Minibinder design against a DUF3168 domain-containing protein

The target is a DUF3168 domain-containing protein from Bacteria candidate phyla.

Target sequence: MIIDTKELLGKIQSLIQSISSPLLEPLKRAKILAEAPLQEPKAMVLQCSILPPTVESEVSKIAILRCQLSAEGSKVSDNQLFLLLEGFAELLCSENTDLGTEVYSITEAGGSPGMVDEKGRNIRVKDFYIRYMI

Starting binder sequence: MSLREIQKKFGIYLYEVLLRLQDYIPEEYREEVRRIAERAIRGEISIDEAVRRWREVVERIEGMPPRIRRVALRMLERIKREYEEAVEERLSQ

Computed backbone of the complex, before any changes:
């Protein structure tokens, strides 16, 4: 069983559109992408990719879901990106969140410090372990 | 593979699913589901009976996270289907 990246992005999009918290509202305007954009957008970008899975047991696999949040530094501070990613992690890891029919565990795996690219965009990364039955 | 070996294989399969899911099952139900799998491994109940009993427990647990319930029910259906296929193949030999 392989996690369908397109299905996963659709579920993440739905999760974000259900946000009611004013503090997390900026995530609703983010572009959600599986790959780096060919042209750097002005909008906030949430890039979600699945790294190659590893076998956990006879019946399960673990994959890393890497979520990179970036935005123009003049519009969104590094601290704001940090807070947005923390709120996103709480939503994603909630026991009610559905990322696919065989996904039974979503946990935080780590993240990056704040970074800035050559065009002044703030960047932060957060990784998640996705455990699923095969 | 003999029918006895098939029974043990699918009992272990059920037990391994439990090991992955048990931390997400409310504590008061963990022993019940464990005993079902152990009895299936020992051959004290059939795989069909074990799956049926497991399904009944999963369906009545009020505090089970929805994600865990969906996975448990899907794995039970898969185990039942694969068990039936294995038995049918053996009996056709």
């Amino acid at each position: 069983m392989i996690i369908d990246t397109k299905e996963l992005l659709g579920k993440i999009q739905s999760l974000i559109q259900s946000i009611s918290s004013p503090l997390l509202e900026p995530l609703k305007r983010a572009k959600i992408l599986a790959e780096a954009p060919l042209q750097e957008p002005k909008a906030m970008v949430l890039q979600c990719s699945i790294l190659p899975p590893t076998v956990e047991s006879e019946v399960s696999k673990i994959a890393i879901l890497r979520c990179q949040l970036s935005a123009e530094g003049s519009k969104v501070s590094d601290n704001q990106l940090f807070l947005l990613l923390e709120g996103f992690a709480e939503l994603l890891c909630s026991e009610n969140t559905d990322l696919g029919t065989e996904v039974y565990s979503i946990t935080e795996a780590g993240g990056s410090p704040g970074m800035v690219d050559e065009k002044g965009r703030n960047i932060r990364v957060k990784d998640f372990y996705i455990r699923y039955m095969i | 593979m003999s029918l006895r070996e098939i029974q043990k294989k699918f009992g272990i399969y059920l037990y391994e699913v439990l090991l992955r899911l048990q931390d997400y099952i409310p504590e008061e139900y963990r022993e019940e589901v464990r005993r079902i799998a152990e009895r299936a491994i020992r051959g004290e109940i059939s795989i069909d009976e074990a799956v049926r009993r497991w399904r009944e427990v999963v369906e009545r647990i009020e505090g089970m996270p929805p994600r865990i319930r969906r996975v448990a029910l899907r794995m039970l259906e898969r185990i039942k289907r694969e068990y039936e296929e294995a038995v049918e193949e053996r009996l056709s030999q």

All structures and binding outcomes here are predictions from computed models, not measurements.

1. Once E16I+Y24V is made, the predicted interaction with the target is weaker than that of the starting design, which is the baseline. On the binder's first helix, Glu16 rests against target Val59, and Tyr24 grazes target Tyr104 and Ser105. The candidate has no reliably modelled binding arrangement, so its new contacts are unknown. Both replacements branch at the beta carbon, which helices tend to disfavor, but neither can be singled out.

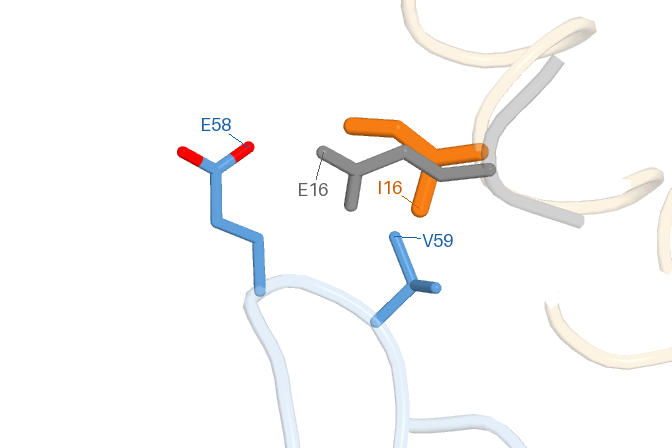
E16I beside target Glu58 and Val59, with the old side chain gray, the new one orange and the target's residues blue. Throughout, dashed lines are the polar contacts of just the one model drawn; some don't hold up in repeat predictions, and the text doesn't count them.

2. The candidate V71D+R78K is predicted to bind more loosely than the baseline. On the binder's fourth helix, Val71 lies against target Glu102, Tyr104 and Met133, while Arg78 forms a salt bridge with Glu102 and a hydrogen bond to the backbone of Ile134. No dependable complex emerges. Aspartate plausibly suits this partly greasy, partly acidic site poorly, and lysine offers less hydrogen bonding than arginine.

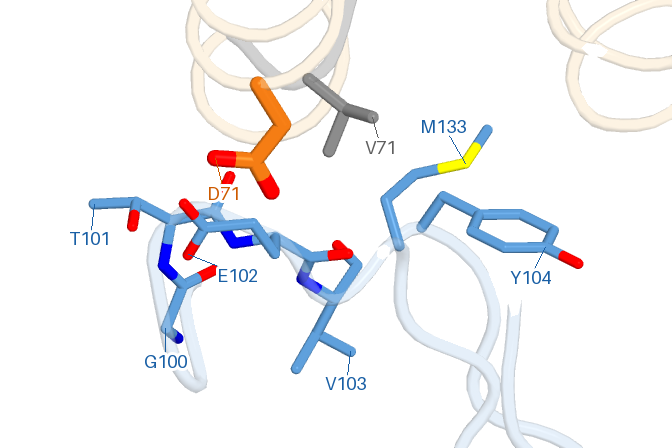
V71D, laid onto the baseline's pose, near target Glu102, Tyr104 and Met133.

3. Consider P65G+R78E. Relative to the baseline, the predicted affinity is lowered. Binder Pro65, in the loop before the fourth helix, touches target Glu95, and glycine removes that side chain while loosening the backbone. Glutamate at binder position 78 would face target Glu102 with a like charge in place of a salt bridge. Either could be responsible, since the candidate cannot be placed with confidence.

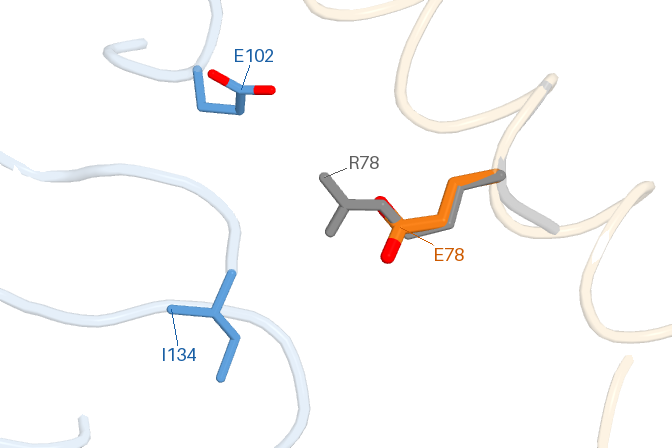
R78E, laid onto the baseline's pose, with target Glu102 and Ile134.

4. With P65R+R74H, the predicted interaction is strengthened. Binder Arg65 keeps proline's contact with target Glu95 and adds a salt bridge to it. On the fourth helix, His74 still touches target Thr101 and trades arginine's salt bridge with Glu102 for packing and a hydrogen bond, while binder Val71 loses contact with Glu102. The new charge pair and the compact histidine may both help. This candidate becomes the baseline.

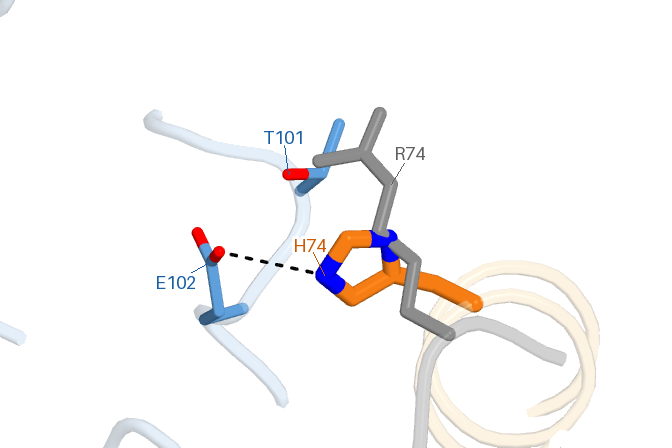
R74H with target Thr101 and Glu102.

5. The next candidate, R20Q+W54Y, is a tighter binder than the baseline in the prediction. On the first helix, Arg20 pairs with target Glu56 and touches Ser60 and Met133. Gln20 gives up that salt bridge but hydrogen-bonds to Ser57 and Tyr104 and nestles against Val59, Ser60, Tyr104 and Met133, suggesting that a shorter, neutral amide fits here. Position 54, on the third helix, has no lasting target contact with either residue. Elsewhere, binder Tyr13 takes over from Arg78 in bonding to the backbone of target Ile134, and binder Arg67 leaves target Val103 and gains a salt bridge with Glu95. Both mutations are carried forward.

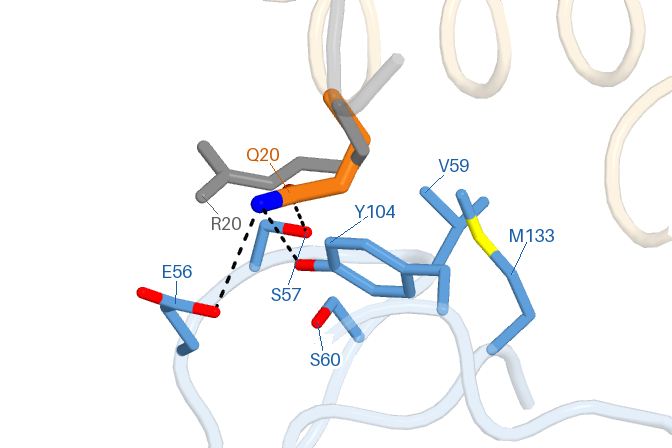
R20Q among target Glu56, Ser57, Val59, Ser60, Tyr104 and Met133.

6. Consider V71D alone. The predicted affinity falls far below the baseline's. Binder Val71 sits against the ring of target Tyr104, and with aspartate there the model finds no convincing complex. This mutation is enough by itself to do the damage, probably because it replaces nonpolar packing with a charge that is costly to shield from water and lies near target Glu102.

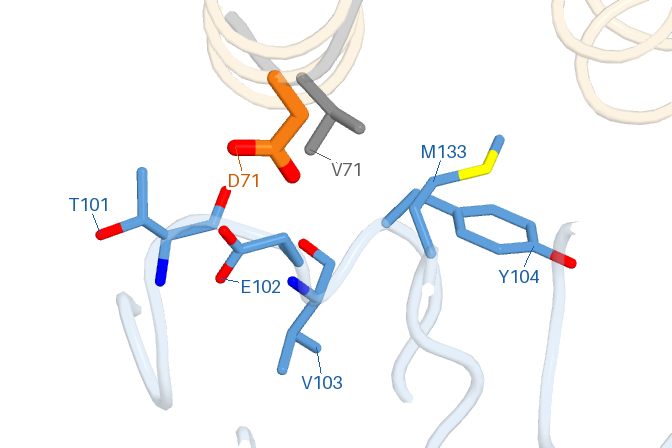
V71D, laid onto the baseline's pose, near target Glu102, Tyr104 and Met133.

7. Once E16M+P66K is made, the predicted interaction stays about the same. Binder Met16 touches target Glu58 and Val59, just as glutamate does. At the start of the fourth helix, Pro66 contacts target Glu95, whereas Lys66 only brushes Glu95 and Asn96. Binder Arg65 and Arg67 both lose their salt bridges with Glu95. A gain from removing the acid at position 16 may offset those losses. The baseline is retained.

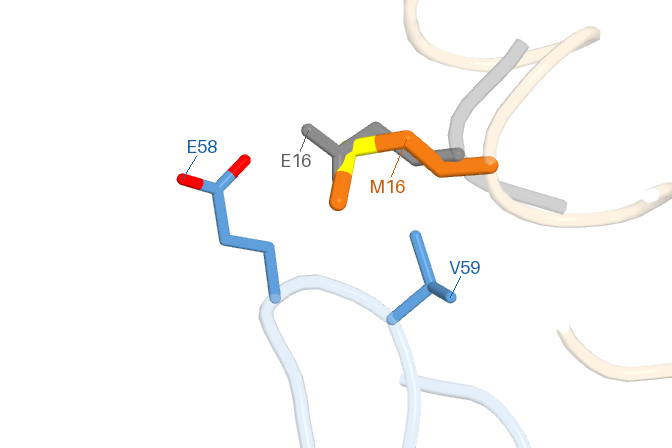
E16M with target Glu58 and Val59.

8. The candidate Q20H+H74R is predicted to bind far more loosely than the baseline. Binder His20 keeps the hydrogen bonds to target Ser57 and Tyr104, but touches Glu56 and Ser57 and leaves Met133. Arg74 touches only target Thr101, losing histidine's hold on Glu102 without recovering a salt bridge. Binder Tyr13 loses its bond to target Ile134, although binder Arg67 and Val71 regain contact with target Val103 and Glu102, respectively. The poorer grip around Glu102, Met133 and Ile134 may account for the drop.

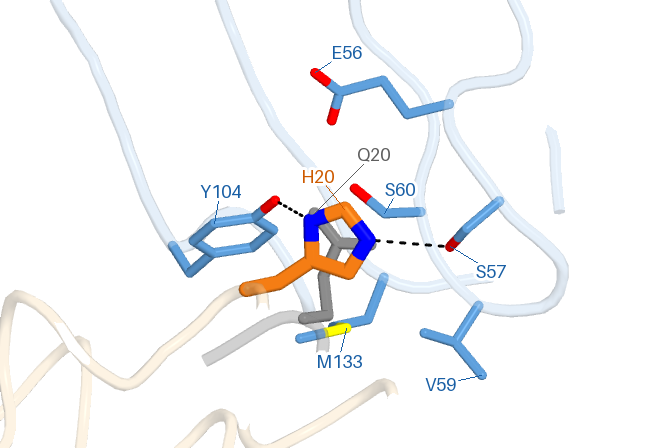
Q20H among target Glu56, Ser57, Val59, Ser60, Tyr104 and Met133.

9. Consider E16K+V71W. Predicted affinity is sharply lowered relative to the baseline. Lysine reverses the charge of a binder residue touching target Glu58 and Val59, and tryptophan puts a large ring where binder Val71 meets target Tyr104. No trustworthy arrangement is found. Since a positive charge should be acceptable beside Glu58, crowding at position 71 is the likelier cause, though it is not tested separately.

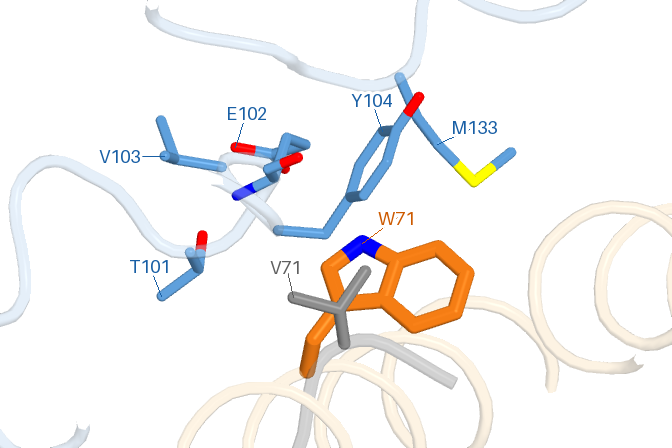
V71W near target Glu102, Val103, Tyr104 and Met133.

10. With R67S+M75L, the predicted interaction is severely undermined. Arg67, on the fourth helix, hydrogen-bonds to the backbone of target Ser94 and Thr97, pairs with Glu95 and lies along Tyr104 and Ile106. Serine is too short to span these groups. Leucine also reshapes the contact that binder Met75 makes with target Met133. The candidate has no well-defined complex, and losing the arginine seems the larger disturbance.

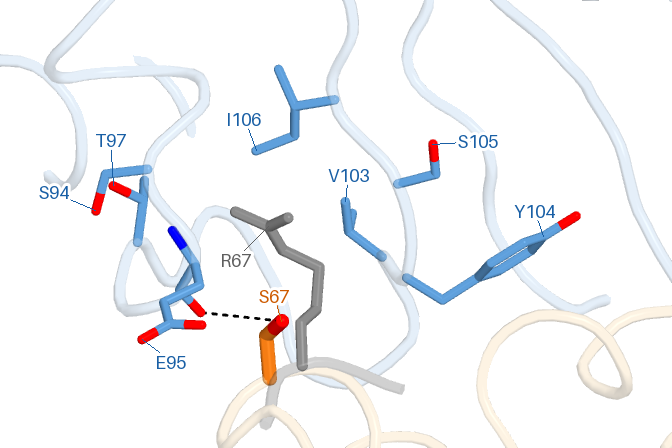
R67S near target Ser94, Glu95, Thr97, Tyr104 and Ile106.

11. The candidate R67H+R70Q is expected to be a much looser binder than the baseline, and its placement on the target is uncertain. Binder Arg70, a turn along the helix from Arg67, only skims target Thr97, Asp98 and Val103, so suspicion falls mainly on position 67. Histidine can donate hydrogen bonds, but lacks the reach and dependable charge with which arginine engages the target's Ser94 to Thr97 loop.

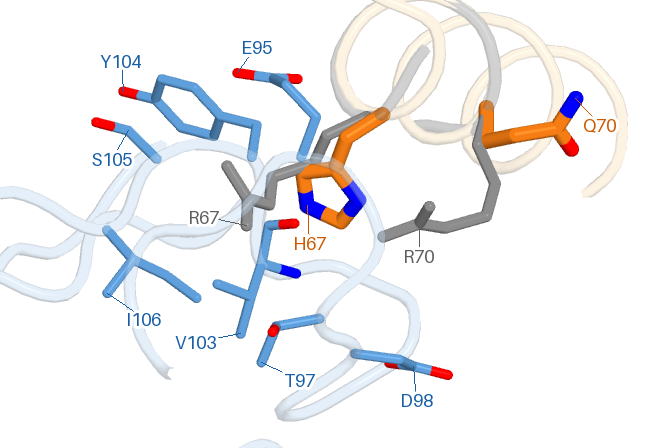
R67H+R70Q, laid onto the baseline's pose, near target Glu95, Thr97, Asp98 and Tyr104.

12. Consider Y13A+R67Q. The predicted affinity is greatly reduced from the baseline's. Alanine removes the first-helix tyrosine that touches target Val59 and bonds to the backbone of Ile134. Glutamine at binder position 67 remains polar, but is shorter than arginine and cannot form a salt bridge with target Glu95. With separate parts of the interface altered and no credible complex to inspect, the loss cannot be apportioned.

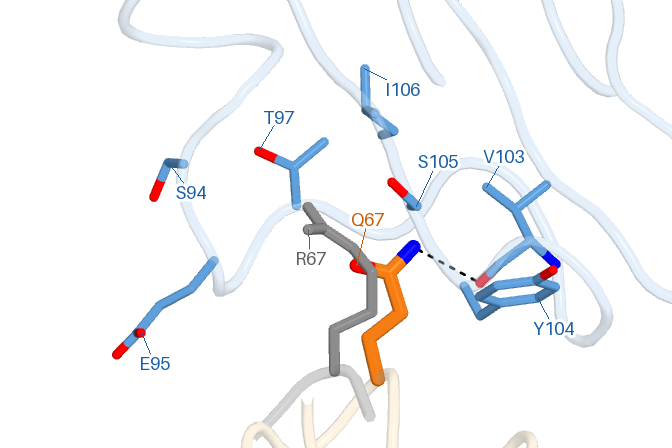
R67Q near target Ser94, Glu95, Thr97, Tyr104 and Ile106.

13. Once R4Q+E16L is made, the predicted interaction is strengthened. Binder position 4, early in the first helix, has no steady target contact before or after. Leu16 keeps glutamate's contacts with target Glu58 and Val59, and binder Val71 regains target Glu102. Leucine plausibly gives Val59 a nonpolar partner and removes a like charge beside Glu58. Unlike the isoleucine tried earlier, it also favors a helix, though its share of the gain is not isolated. This candidate becomes the baseline.

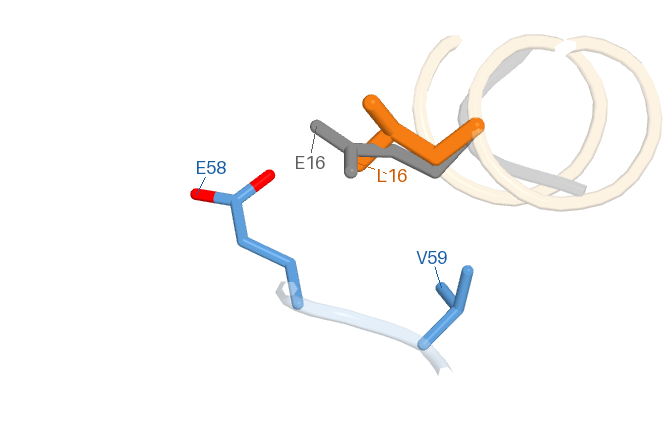
E16L with target Glu58 and Val59.

14. The candidate L16E+Q20E is predicted to bind more loosely than the baseline. Binder Glu16 still touches target Glu58 and Val59. Glu20 keeps glutamine's packing and its hydrogen bonds to target Ser57 and Tyr104, and even adds one to Ser60, but brings a negative charge close to Glu56. Repulsion from this acidic stretch of the target probably outweighs the extra bond.

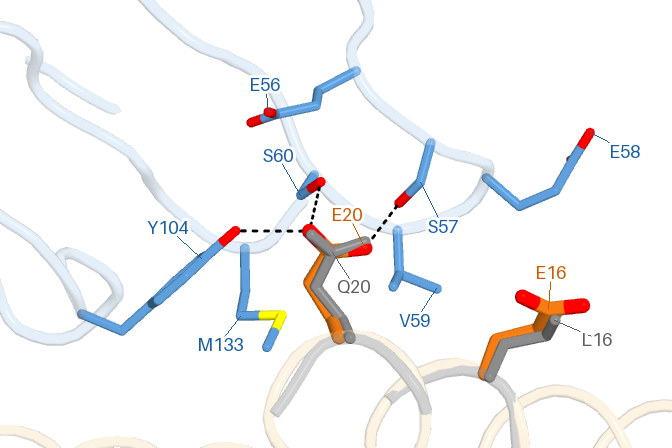
L16E+Q20E near target Glu56, Ser57, Glu58, Val59, Ser60 and Tyr104.

15. Consider Y24D+K80R. Relative to the baseline, the predicted affinity is raised. Binder Tyr24 touches target Tyr104, whereas Asp24 makes no persistent target contact, and neither does lysine or arginine at position 80 on the fourth helix. Binder Arg67 also loses a hydrogen bond from its backbone to target Glu95. The contacts do not explain the gain, but the tyrosine at 24 appears dispensable. Both mutations are kept.

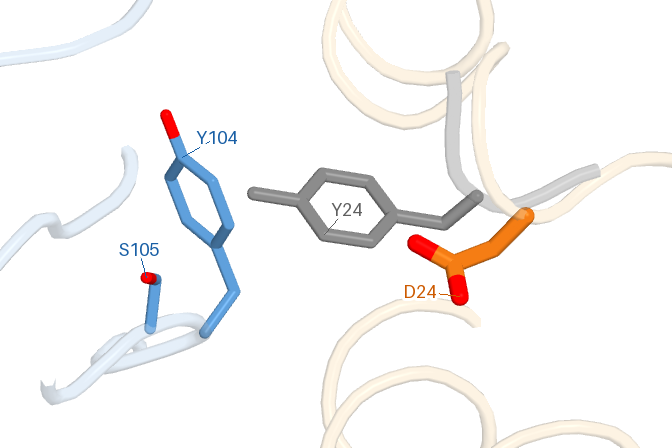
Y24D with target Tyr104 and Ser105.

16. With R67Q+R70E, the predicted interaction is much weaker than the baseline's, and no reliable complex is modelled. Glutamine again displaces the binder arginine that grips target Ser94, Glu95 and Thr97, this time with binder Tyr13 intact. Binder Arg70 now lies against target Asp98, so glutamate there would set acid against acid. Both changes likely spoil the match to this negatively charged loop.

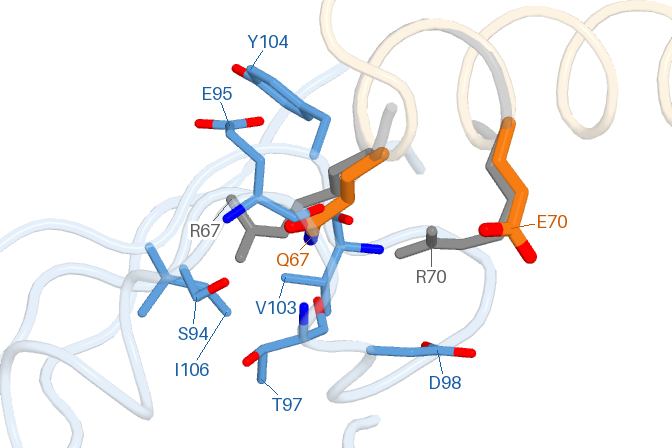
R67Q+R70E, laid onto the baseline's pose, near target Ser94, Glu95, Thr97 and Asp98.

17. The candidate R65M+R70K is a looser binder than the baseline in the prediction. Binder Met65 still touches target Glu95 but cannot pair with its charge, and binder Arg67 loses its salt bridge there too. Lys70 forms a salt bridge with target Asp98, which arginine merely touches, and binder Gln20 gains a hydrogen bond to target Ser60. These gains apparently fall short of the losses at Glu95, although the seventh candidate sheds the same bridges without a net cost.

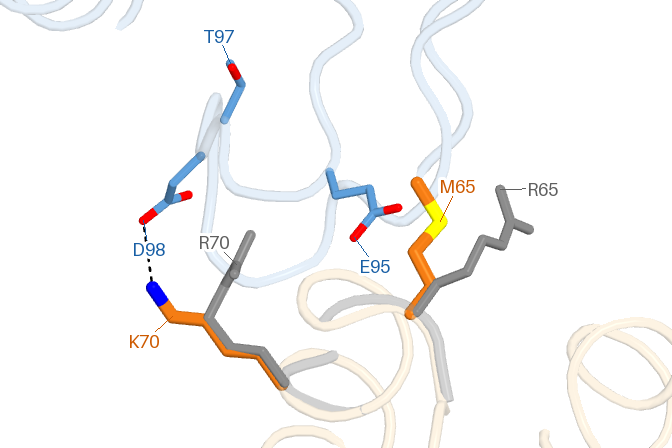
R65M+R70K with target Glu95, Thr97 and Asp98.

18. Consider Y29D. Relative to the baseline, the predicted affinity is raised. Position 29, on the binder's second helix, has no lasting target contact as tyrosine or aspartate. Elsewhere, binder Arg70 gains a salt bridge with target Asp98, and binder Pro66 leaves target Glu95. The gain belongs to this mutation but seems indirect, perhaps through a small shift in how the helices sit. This candidate becomes the baseline.

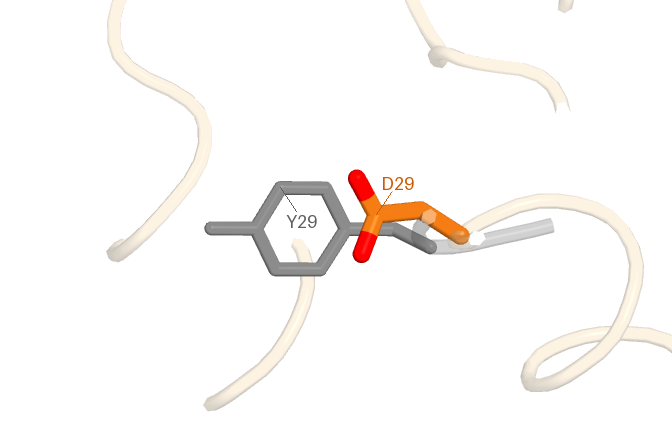
Y29D, with no target residue close enough to be drawn.

19. Once I68F+V71Q is made, the predicted interaction is greatly weakened. Binder Ile68 and Val71, a turn apart on the fourth helix, both press on target Tyr104, and Val71 also touches Glu102. Phenylalanine adds bulk, and glutamine adds length and polarity. The model cannot settle on a complex, which suggests that this spot needs compact nonpolar side chains.

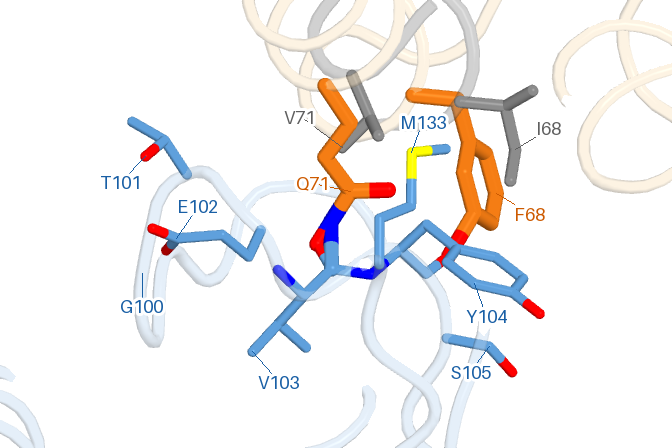
I68F+V71Q near target Glu102, Val103, Tyr104 and Met133.

The best design is the eighteenth candidate, which carries R4Q+E16L+R20Q+Y24D+Y29D+W54Y+P65R+R74H+K80R. Its interface is modelled with confidence, and it is predicted to bind far better than the starting design.

Final binder sequence: MSLQEIQKKFGIYLYLVLLQLQDDIPEEDREEVRRIAERAIRGEISIDEAVRRYREVVERIEGMRPRIRRVALHMLERIRREYEEAVEERLSQ

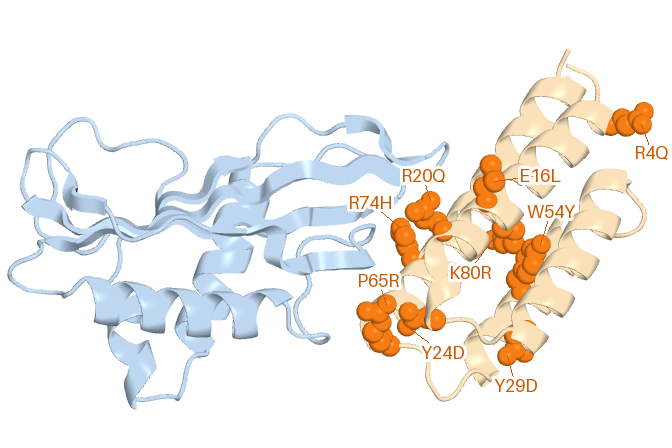
The whole final complex, with the target pale blue, the binder pale orange and the side chains that differ from the start as orange spheres.

Against this target, the predictions favor a binder that covers Val59, Tyr104 and Met133 with mostly nonpolar side chains and meets the surrounding acids with positive or neutral ones. On the binder's first helix, Tyr13, Leu16 and Val17 cover target Val59, and Tyr13 also bonds to the backbone of Ile134. Position 20 does best with glutamine, a neutral partner for target Ser57 and Tyr104. Binder Leu21, Ile68 and Val71 lie on target Tyr104, while binder Val17, Leu21 and Met75 meet target Met133.

In and just before the fourth helix, the predictions favor arginine at 67 to reach the backbone of target Ser94 and Thr97. Every candidate replacing it fares far worse, though each carries a second mutation. Binder Arg65, Arg70 and Arg78 pair with target Glu95, Asp98 and Glu102, respectively, and a compact His74 hydrogen-bonds to Glu102.

The predictions disfavor acids at binder positions 16, 20, 70 and 78, which face acidic parts of the target, and shorter side chains at 67. They also disfavor bulk or polarity at 71, where aspartate is the only harmful mutation tested alone. Extra contacts do not guarantee a better prediction, and positions off the interface, such as 29, can still improve it.